Designing a minibinder against a bacterial peroxiredoxin

The target was a bacterial thioredoxin-dependent peroxiredoxin.

Target sequence: MSAIGTPAPEFTLTTKDGGTRSLAEYRGAPLVIVFFPFAFSPVCTDELCHLQDHTDTFEQFGASVVCISADSHYCLDAFARQESYDFELLSDRWPQAEVSRAYGVFDEREGCSLRHTVTVDAEGVIRDVSRAEMTEPREWDRLHDVLADLTRS

Starting binder sequence: MSKKELLKELREIMFIASRILDGDFDLEKAKELLEKAEKYKEKYDKSSERVWELAKEVEEKVAEGDKEEYIKKAKELLDELVEEVEKIKNQ

Modelled complex:
């Protein structure tokens, strides 16, 4: 589990289109990283739909959102198209979910990323970590307060 | 059957297809895929034929142990399922 107040582990991951995206590209604004187990599972689908419903919250604070799983980018592309997600989906499948492992959220037994939400500030430092379900209204109130605090200054 | 229930069934099929595409699976999952595609076909007759045909091909290629082919067919099935979901959403 990544520790609050420490630098977020770096990454360069495959986008759903087969390109790349790195953590450094998000410097200058808050970043919310949502790790999730499997594309198309009922639980993950419901949670990411709630995330999509709250995109105004991220826009309000100029924050970016990425969702990371160990699915192939082919699976993530189909998932995003089916649900019409606007946020970025990144594949941690190669070489062996090393980013999920660096963040301490990889489940060796199930072979997937555990559901965690990690909030990173404009300087790349972890400021919040949550395991709460994104279907819970209190989680959105809490995340709003985190982002407000990060952008007040 | 409601639109919501049809979409739920399609998503279940997509989940299994995605596990096959990523190589996380066995013949039992391929048989489950075909069974779910058959049940979907029974409930919604106009659009399910292609989904069922592709699910059958996936199951056949898995049974043959032809990994390159069943991954290819699973990708084709997943693409078809995305189109099927779009058709249902637009009704």
């Amino acid at each position: 589990m990544s520790a609050i107040g420490t630098p977020a582990p770096e990454f360069t991951l495959t986008t759903k289109d087969g390109g790349t995206r790195s953590l450094a590209e998000y410097r200058g604004a808050p970043l919310v990283i949502v790790f999730f187990p499997f594309a198309f599972s009922p639980v993950c689908t419901d949670e990411l739909c709630h995330l999509q419903d709250h995109t105004d919250t991220f826009e309000q604070f100029g924050a970016s959102v990425v969702c990371i799983s160990a699915d192939s980018h082919y699976c993530l592309d189909a998932f995003a198209r089916q649900e019409s997600y606007d946020f970025e989906l990144l594949s941690d499948r190669w070489p062996q979910a090393e980013v999920s492992r660096a963040y301490g959220v990889f489940d060796e037994r199930e072979g997937c990323s555990l559901r965690h939400t990690v909030t990173v500030d404009a300087e790349g430092v972890i400021r919040d970590v949550s395991r709460a379900e994104m279907t819970e209204p209190r989680e959105w109130d809490r995340l709003h307060d985190v982002l407000a605090d990060l952008t007040r200054s | 059957m409601s639109k919501k229930e049809l979409l739920k069934e399609l998503r279940e099929i997509m989940f299994i297809a995605s596990r096959i595409l990523d190589g996380d699976f066995d013949l039992e999952k391929a048989k489950e895929l075909l069974e779910k595609a058959e049940k979907y076909k029974e409930k919604y007759d106009k659009s399910s034929e292609r989904v069922w045909e592709l699910a059958k091909e996936v199951e056949e290629k898995v049974a043959e142990g032809d990994k390159e082919e069943y991954i290819k067919k699973a990708k084709e099935l997943l693409d078809e399922l995305v189109e099927e979901v779009e058709k249902i959403k637009n009704q």

Every structure and every effect on binding here is a computed estimate, and none was measured.

Let's start with V85W. The binder's V85, in helix 4, rested against the target's Q82. The change was predicted to help binding, and it became the baseline. Tryptophan kept the same partner, while the binder's K89 lost a hydrogen bond to that residue's backbone. A broad, flat ring probably covered the glutamine better than valine could.

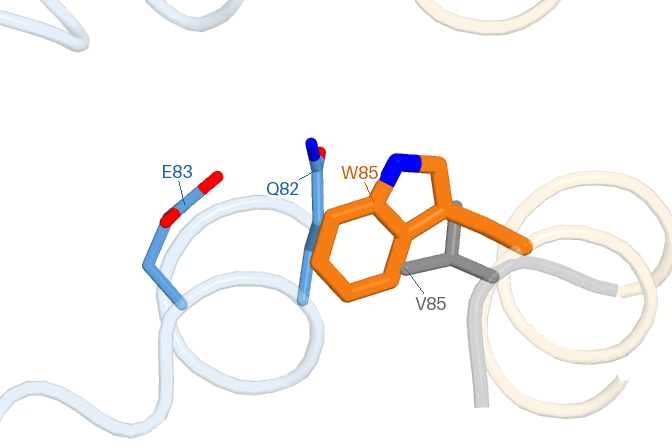
V85W beside the target's Q82 and E83, with the old side chain in gray, the new one in orange and target residues in blue. These views use one predicted model apiece and draw its polar contacts as dashes; the text counts only contacts that most of the models share.

M14Q replaced a methionine in helix 1 that lay against the target's F40 and Q82. The resulting complex was predicted to be tighter than the baseline, and the change was kept. Glutamine still touched F40 and now hydrogen-bonded to Q82. It has roughly methionine's reach, so it likely preserved the fit while offering a polar tip to a polar neighbor.

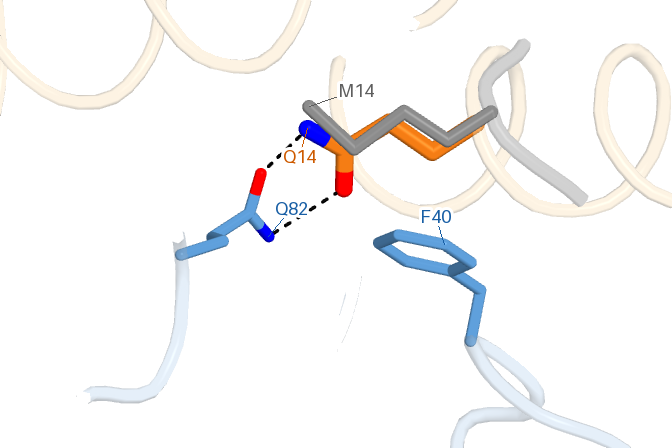
M14Q with the target's F40 and Q82.

F15W enlarged the next ring along helix 1, which contacted the target's F38, F40 and S41. Modelled with the target, this variant seemed neither stronger nor weaker as a binder, so phenylalanine stayed. Tryptophan held on to F38 and S41 but lost F40, and the binder's L78 left the target's A78. The extra bulk apparently bought nothing.

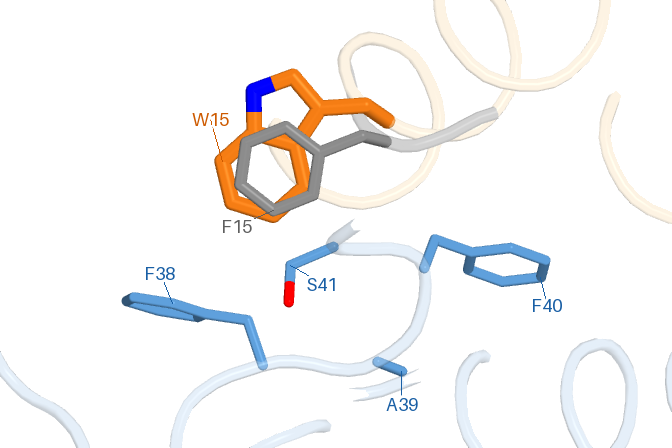
F15W with the target's F38, A39, F40 and S41.

Next came W85R, at the tryptophan lying against the target's Q82. It was predicted to hurt binding badly and was dropped. Arginine still reached Q82, so the contacts alone did not explain the loss. A flexible, charged chain may simply have been a poor substitute for a rigid aromatic face.

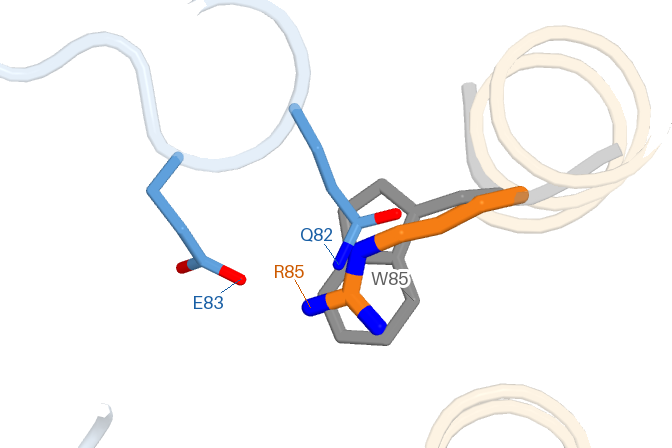
W85R near the target's Q82 and E83.

W85Y put a different ring in place of that same tryptophan on the target's Q82. The computed complex was about as tight as the baseline, and tryptophan stayed. Tyrosine also leaned on Q82, which suggested that an aromatic face mattered more here than the particular ring.

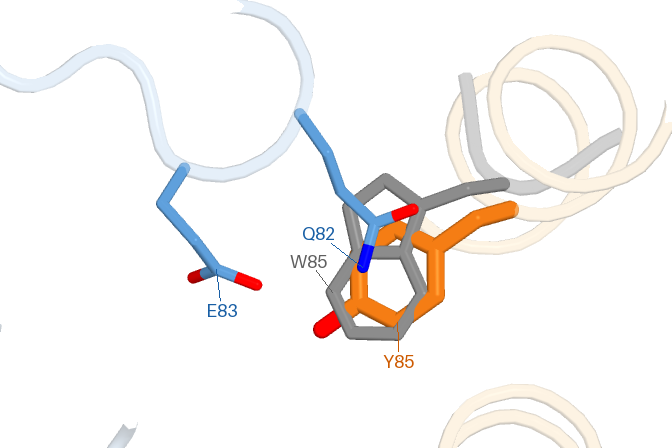
W85Y near the target's Q82 and E83.

R19L swapped out a helix 1 arginine that ran along the target's F38 and formed a salt bridge with its D71. In the model, this variant was a much weaker binder, and it was set aside. Leucine found no lasting partner. The binder's D22 also lost some of its hold on the target's S72, and the binder's V82 left the target's Q82. Leucine presumably lacked both the length and the charge for this spot.

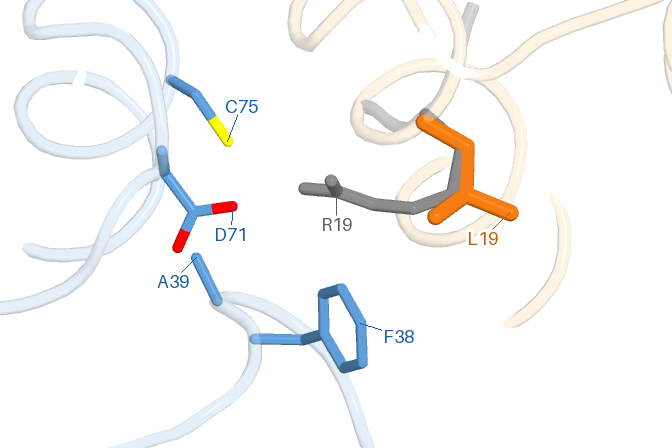
R19L with the target's F38, A39, D71 and C75.

Consider S18A + L78Q. The binder's S18 only grazed the target's A39, F40 and C75, while its L78, in helix 4, sat against the target's F40 and A78. The pair was predicted to hurt binding severely and was not kept. Alanine grazed the same residues, and glutamine kept F40 but lost A78. The binder's R19 gained a hydrogen bond to the target's A39 backbone, but its D22 loosened from the target's S72 and R93. A polar amide on a hydrophobic patch was a plausible cause, though neither change was tested alone.

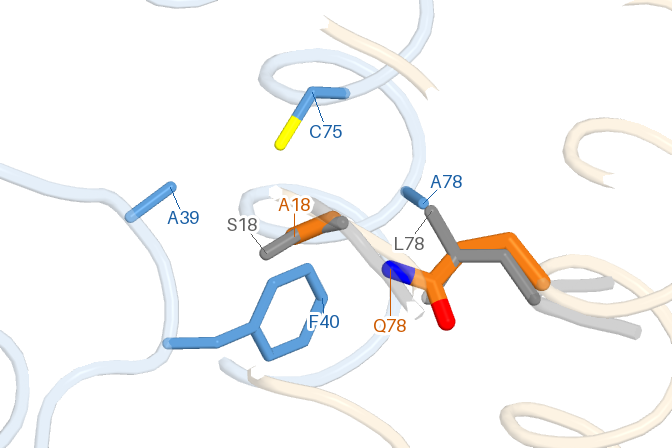
S18A + L78Q with the target's A39, F40, C75 and A78.

Q14M + D22N altered two helix 1 residues. The binder's Q14 touched the target's F40 and hydrogen-bonded to its Q82. The binder's D22 nestled against the target's S72 and R93, hydrogen-bonding to both, but sat near the like-charged D71. The predicted complex was looser, so the baseline held. Asparagine turned that repulsion into a hydrogen bond with D71, yet gave up the snug fit against S72 and R93, and methionine lost the bond to Q82. Undoing the earlier gain at position 14 could have been enough, leaving the effect of D22N unclear.

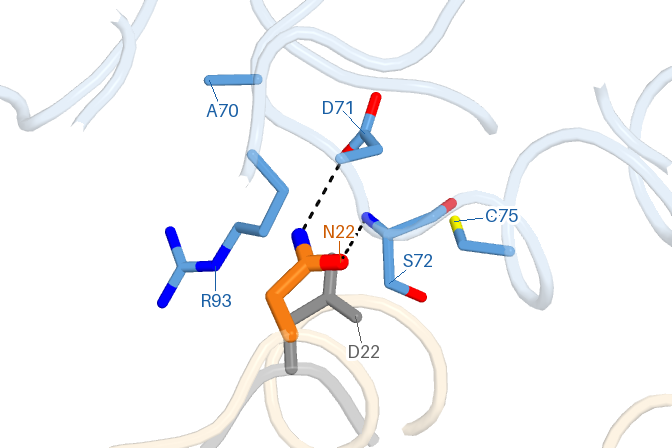
D22N with the target's D71, S72, C75 and R93.

R11Q + D24F changed two residues that had started out in salt bridges with the target's E83 and R93, respectively. In the current baseline, the binder's R11 merely brushed the target's F40 and T45, and D24, in a loop, had no stable contact. The modelled variant looked like a stronger binder and became the baseline. Glutamine settled against the target's P42, phenylalanine lightly touched its R93 and G111, and the binder's R19 gained a hydrogen bond to the target's A39 backbone. Trading two underused charges for some surface contact may have helped, but the credit could not be divided.

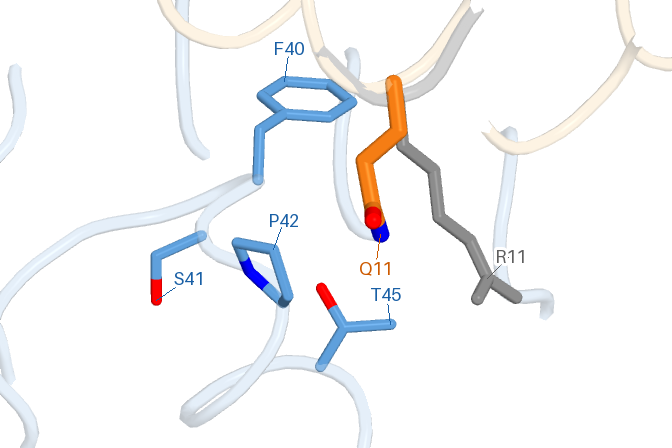
R11Q with the target's F40, S41, P42 and T45.

Then there was L6E, at a helix 1 leucine with no regular contact with the target. It was predicted to leave binding about the same and was not adopted. Glutamate found no partner either, as suited a position away from the interface. The bond from the binder's R19 to the target's A39 disappeared at no evident cost.

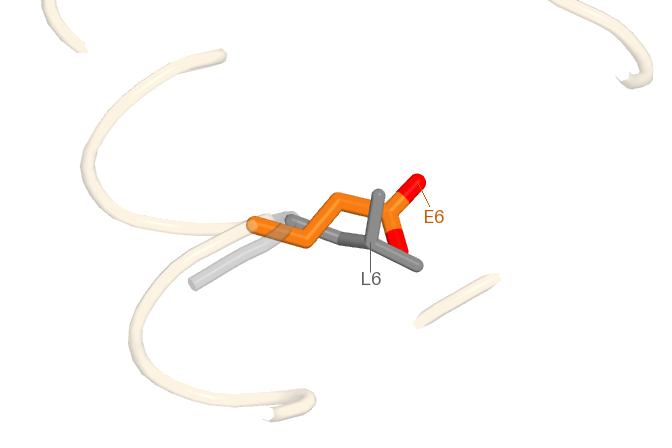
L6E, with no target residue close enough to be drawn.

Q14N + D79E shortened the binder glutamine that met the target's F40 and Q82, and lengthened a helix 4 aspartate that formed a salt bridge with the target's R81. This complex was predicted to be far looser, and the pair was dropped. Both new residues kept those interactions, though glutamate came near the target's negatively charged D77. Elsewhere, the binder's S18 gained contact with the target's F40, while its R19, D22 and L78 lost contacts with the target's A39, R93 and C75, respectively. The binder may have shifted to accommodate the altered lengths.

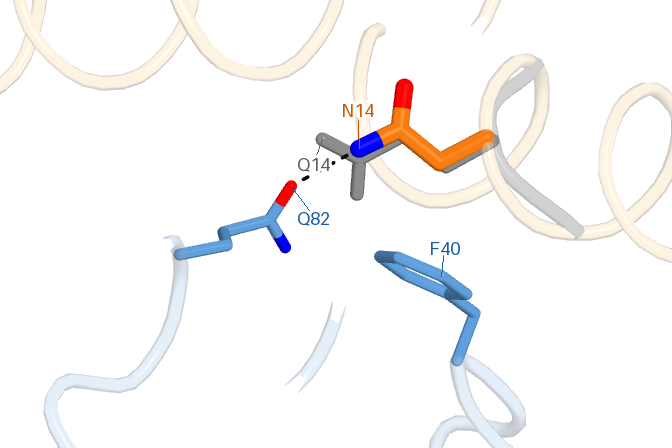
Q14N with the target's F40 and Q82.

V82Q replaced a helix 4 valine that fitted against the target's A78 and Q82. Modelled in the complex, the variant appeared to bind much more weakly, so valine stayed. The new glutamine only skimmed the target's A78, R81 and Q82. The binder's D79 lost its salt bridge, and its Q11 moved from the target's P42 to F40. A compact hydrophobic side chain probably seated this helix better than a long polar one.

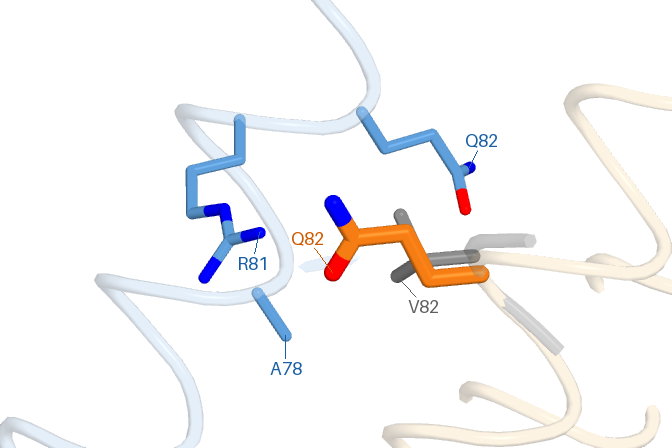
The binder's V82Q with the target's A78, R81 and Q82.

Now take F15H + V82P. The binder's F15 lay against the target's F38, F40 and S41, and its V82 against the target's A78 and Q82. The pair was predicted to hurt binding greatly and was discarded. The model could not place this binder with confidence, so there were no new contacts to interpret. Histidine is more polar than phenylalanine and proline tends to break helices, so either or both could have been responsible.

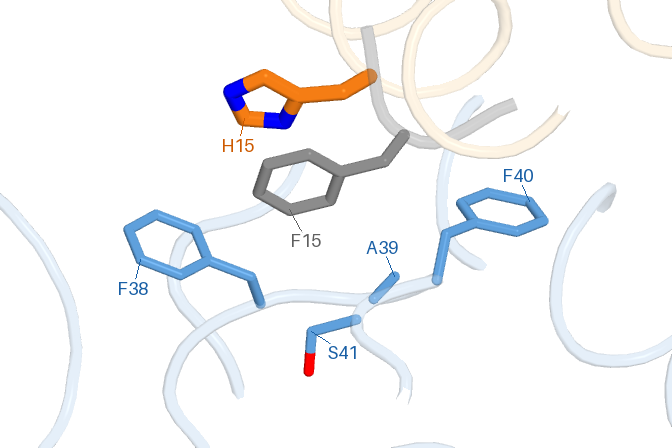
F15H with the target's F38, A39, F40 and S41.

Q11Y + D79Y put tyrosines where the binder had touched the target's P42 and formed the salt bridge to its R81. The computed complex was looser than the baseline, which stayed. The binder's Y11 met the target's F40 and T45 and hydrogen-bonded to its E83. The binder's Y79 touched the target's A78 and hydrogen-bonded to its D77. But the P42 contact and the salt bridge were gone, and the binder's F15 and D22 eased off the target's F40 and R93. The rings may have gained their contacts at the expense of the existing fit.

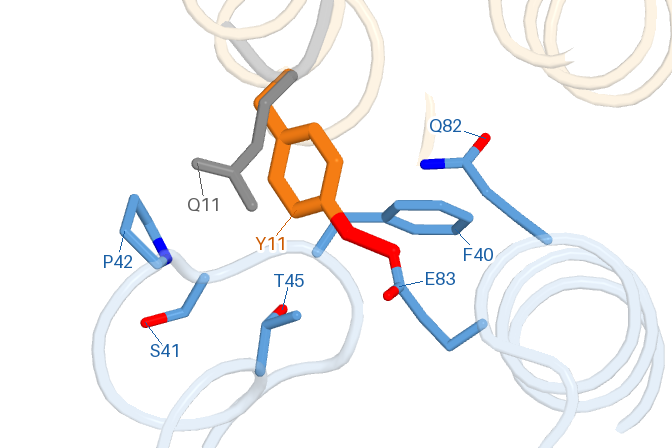
Q11Y with the target's F40, P42, T45 and E83.

D79E by itself lengthened the binder's partner for the target's R81. The modelled variant seemed no different as a binder, and aspartate stayed. Glutamate kept the salt bridge while approaching the target's D77. This pointed to Q14N, alone or in combination, as the trouble in Q14N + D79E. Asparagine was perhaps too short to reach its partners without strain.

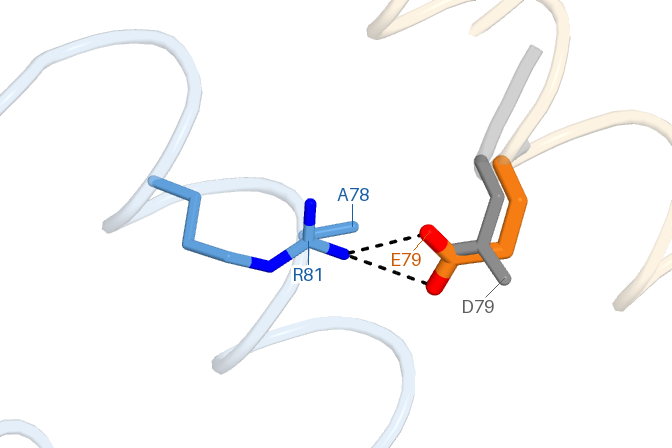
D79E with the target's A78 and R81.

Let's look at D79N, which removed the charge from the same binder aspartate facing the target's R81. It was predicted to make little difference to binding and was not kept. Asparagine hydrogen-bonded to R81 instead, suggesting that a polar partner was enough there.

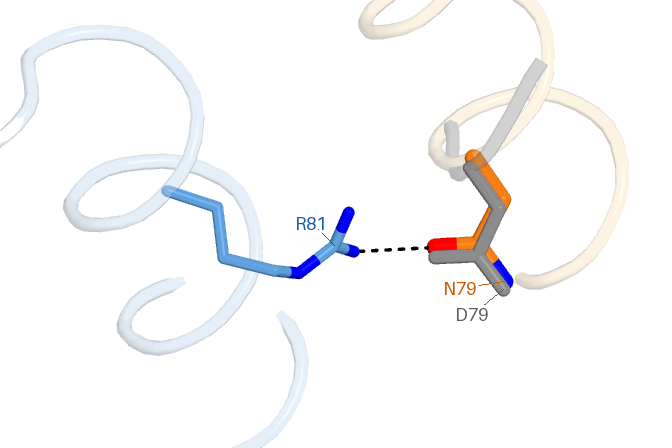
D79N with the target's R81.

R19G removed the binder side chain that lay along the target's F38, hydrogen-bonded to its A39 backbone and paired with its D71. The predicted complex was far looser, and arginine stayed. Glycine made no lasting contact, and a new one between the binder's S18 and the target's F40 did not compensate. Glycine can also destabilize a helix, but the similar result with leucine implicated the loss of arginine's own interactions.

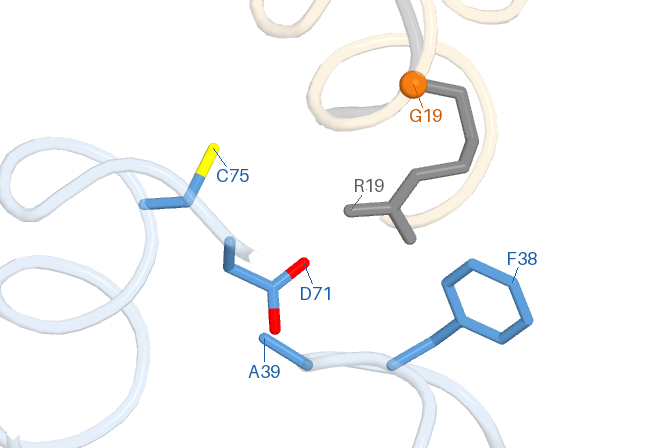
R19G with the target's F38, A39, D71 and C75.

The best design overall carried R11Q + M14Q + D24F + V85W. It was predicted to bind far better than the starting design, with a confidently modelled interface.

Final binder sequence: MSKKELLKELQEIQFIASRILDGFFDLEKAKELLEKAEKYKEKYDKSSERVWELAKEVEEKVAEGDKEEYIKKAKELLDELVEEWEKIKNQ

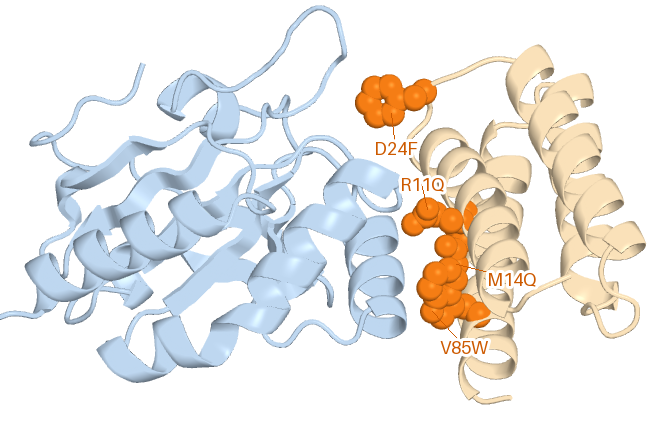
The final complex, with the target in pale blue, the binder in pale orange and the side chains that differ from the start as orange spheres.

For this target, the predictions favored a binder that gripped the loop around F38 and F40 and the helical face from Y74 to Q82. On binder helix 1, that meant arginine at 19 for the target's F38 and D71, an aromatic ring at 15, and glutamine at 14 to span the target's F40 and Q82. The binder's D22 held the target's S72 and R93, though it was never changed alone. Glutamine at 11 and phenylalanine at 24 were favored as a pair.

On binder helix 4, the predictions favored compact, hydrophobic valine at 82 and tryptophan or tyrosine at 85, both against the target's Q82. Leucine at 78 also seemed worth keeping for the target's F40, C75 and A78. Position 79 accepted aspartate, glutamate or asparagine opposite the target's R81. The predictions argued against removing arginine at 19, putting glutamine at 82 or placing arginine at 85. On the evidence of paired changes, they also cautioned against a shorter amide at 14, histidine at 15, a polar residue at 78, proline at 82 and bulky rings at 11 and 79.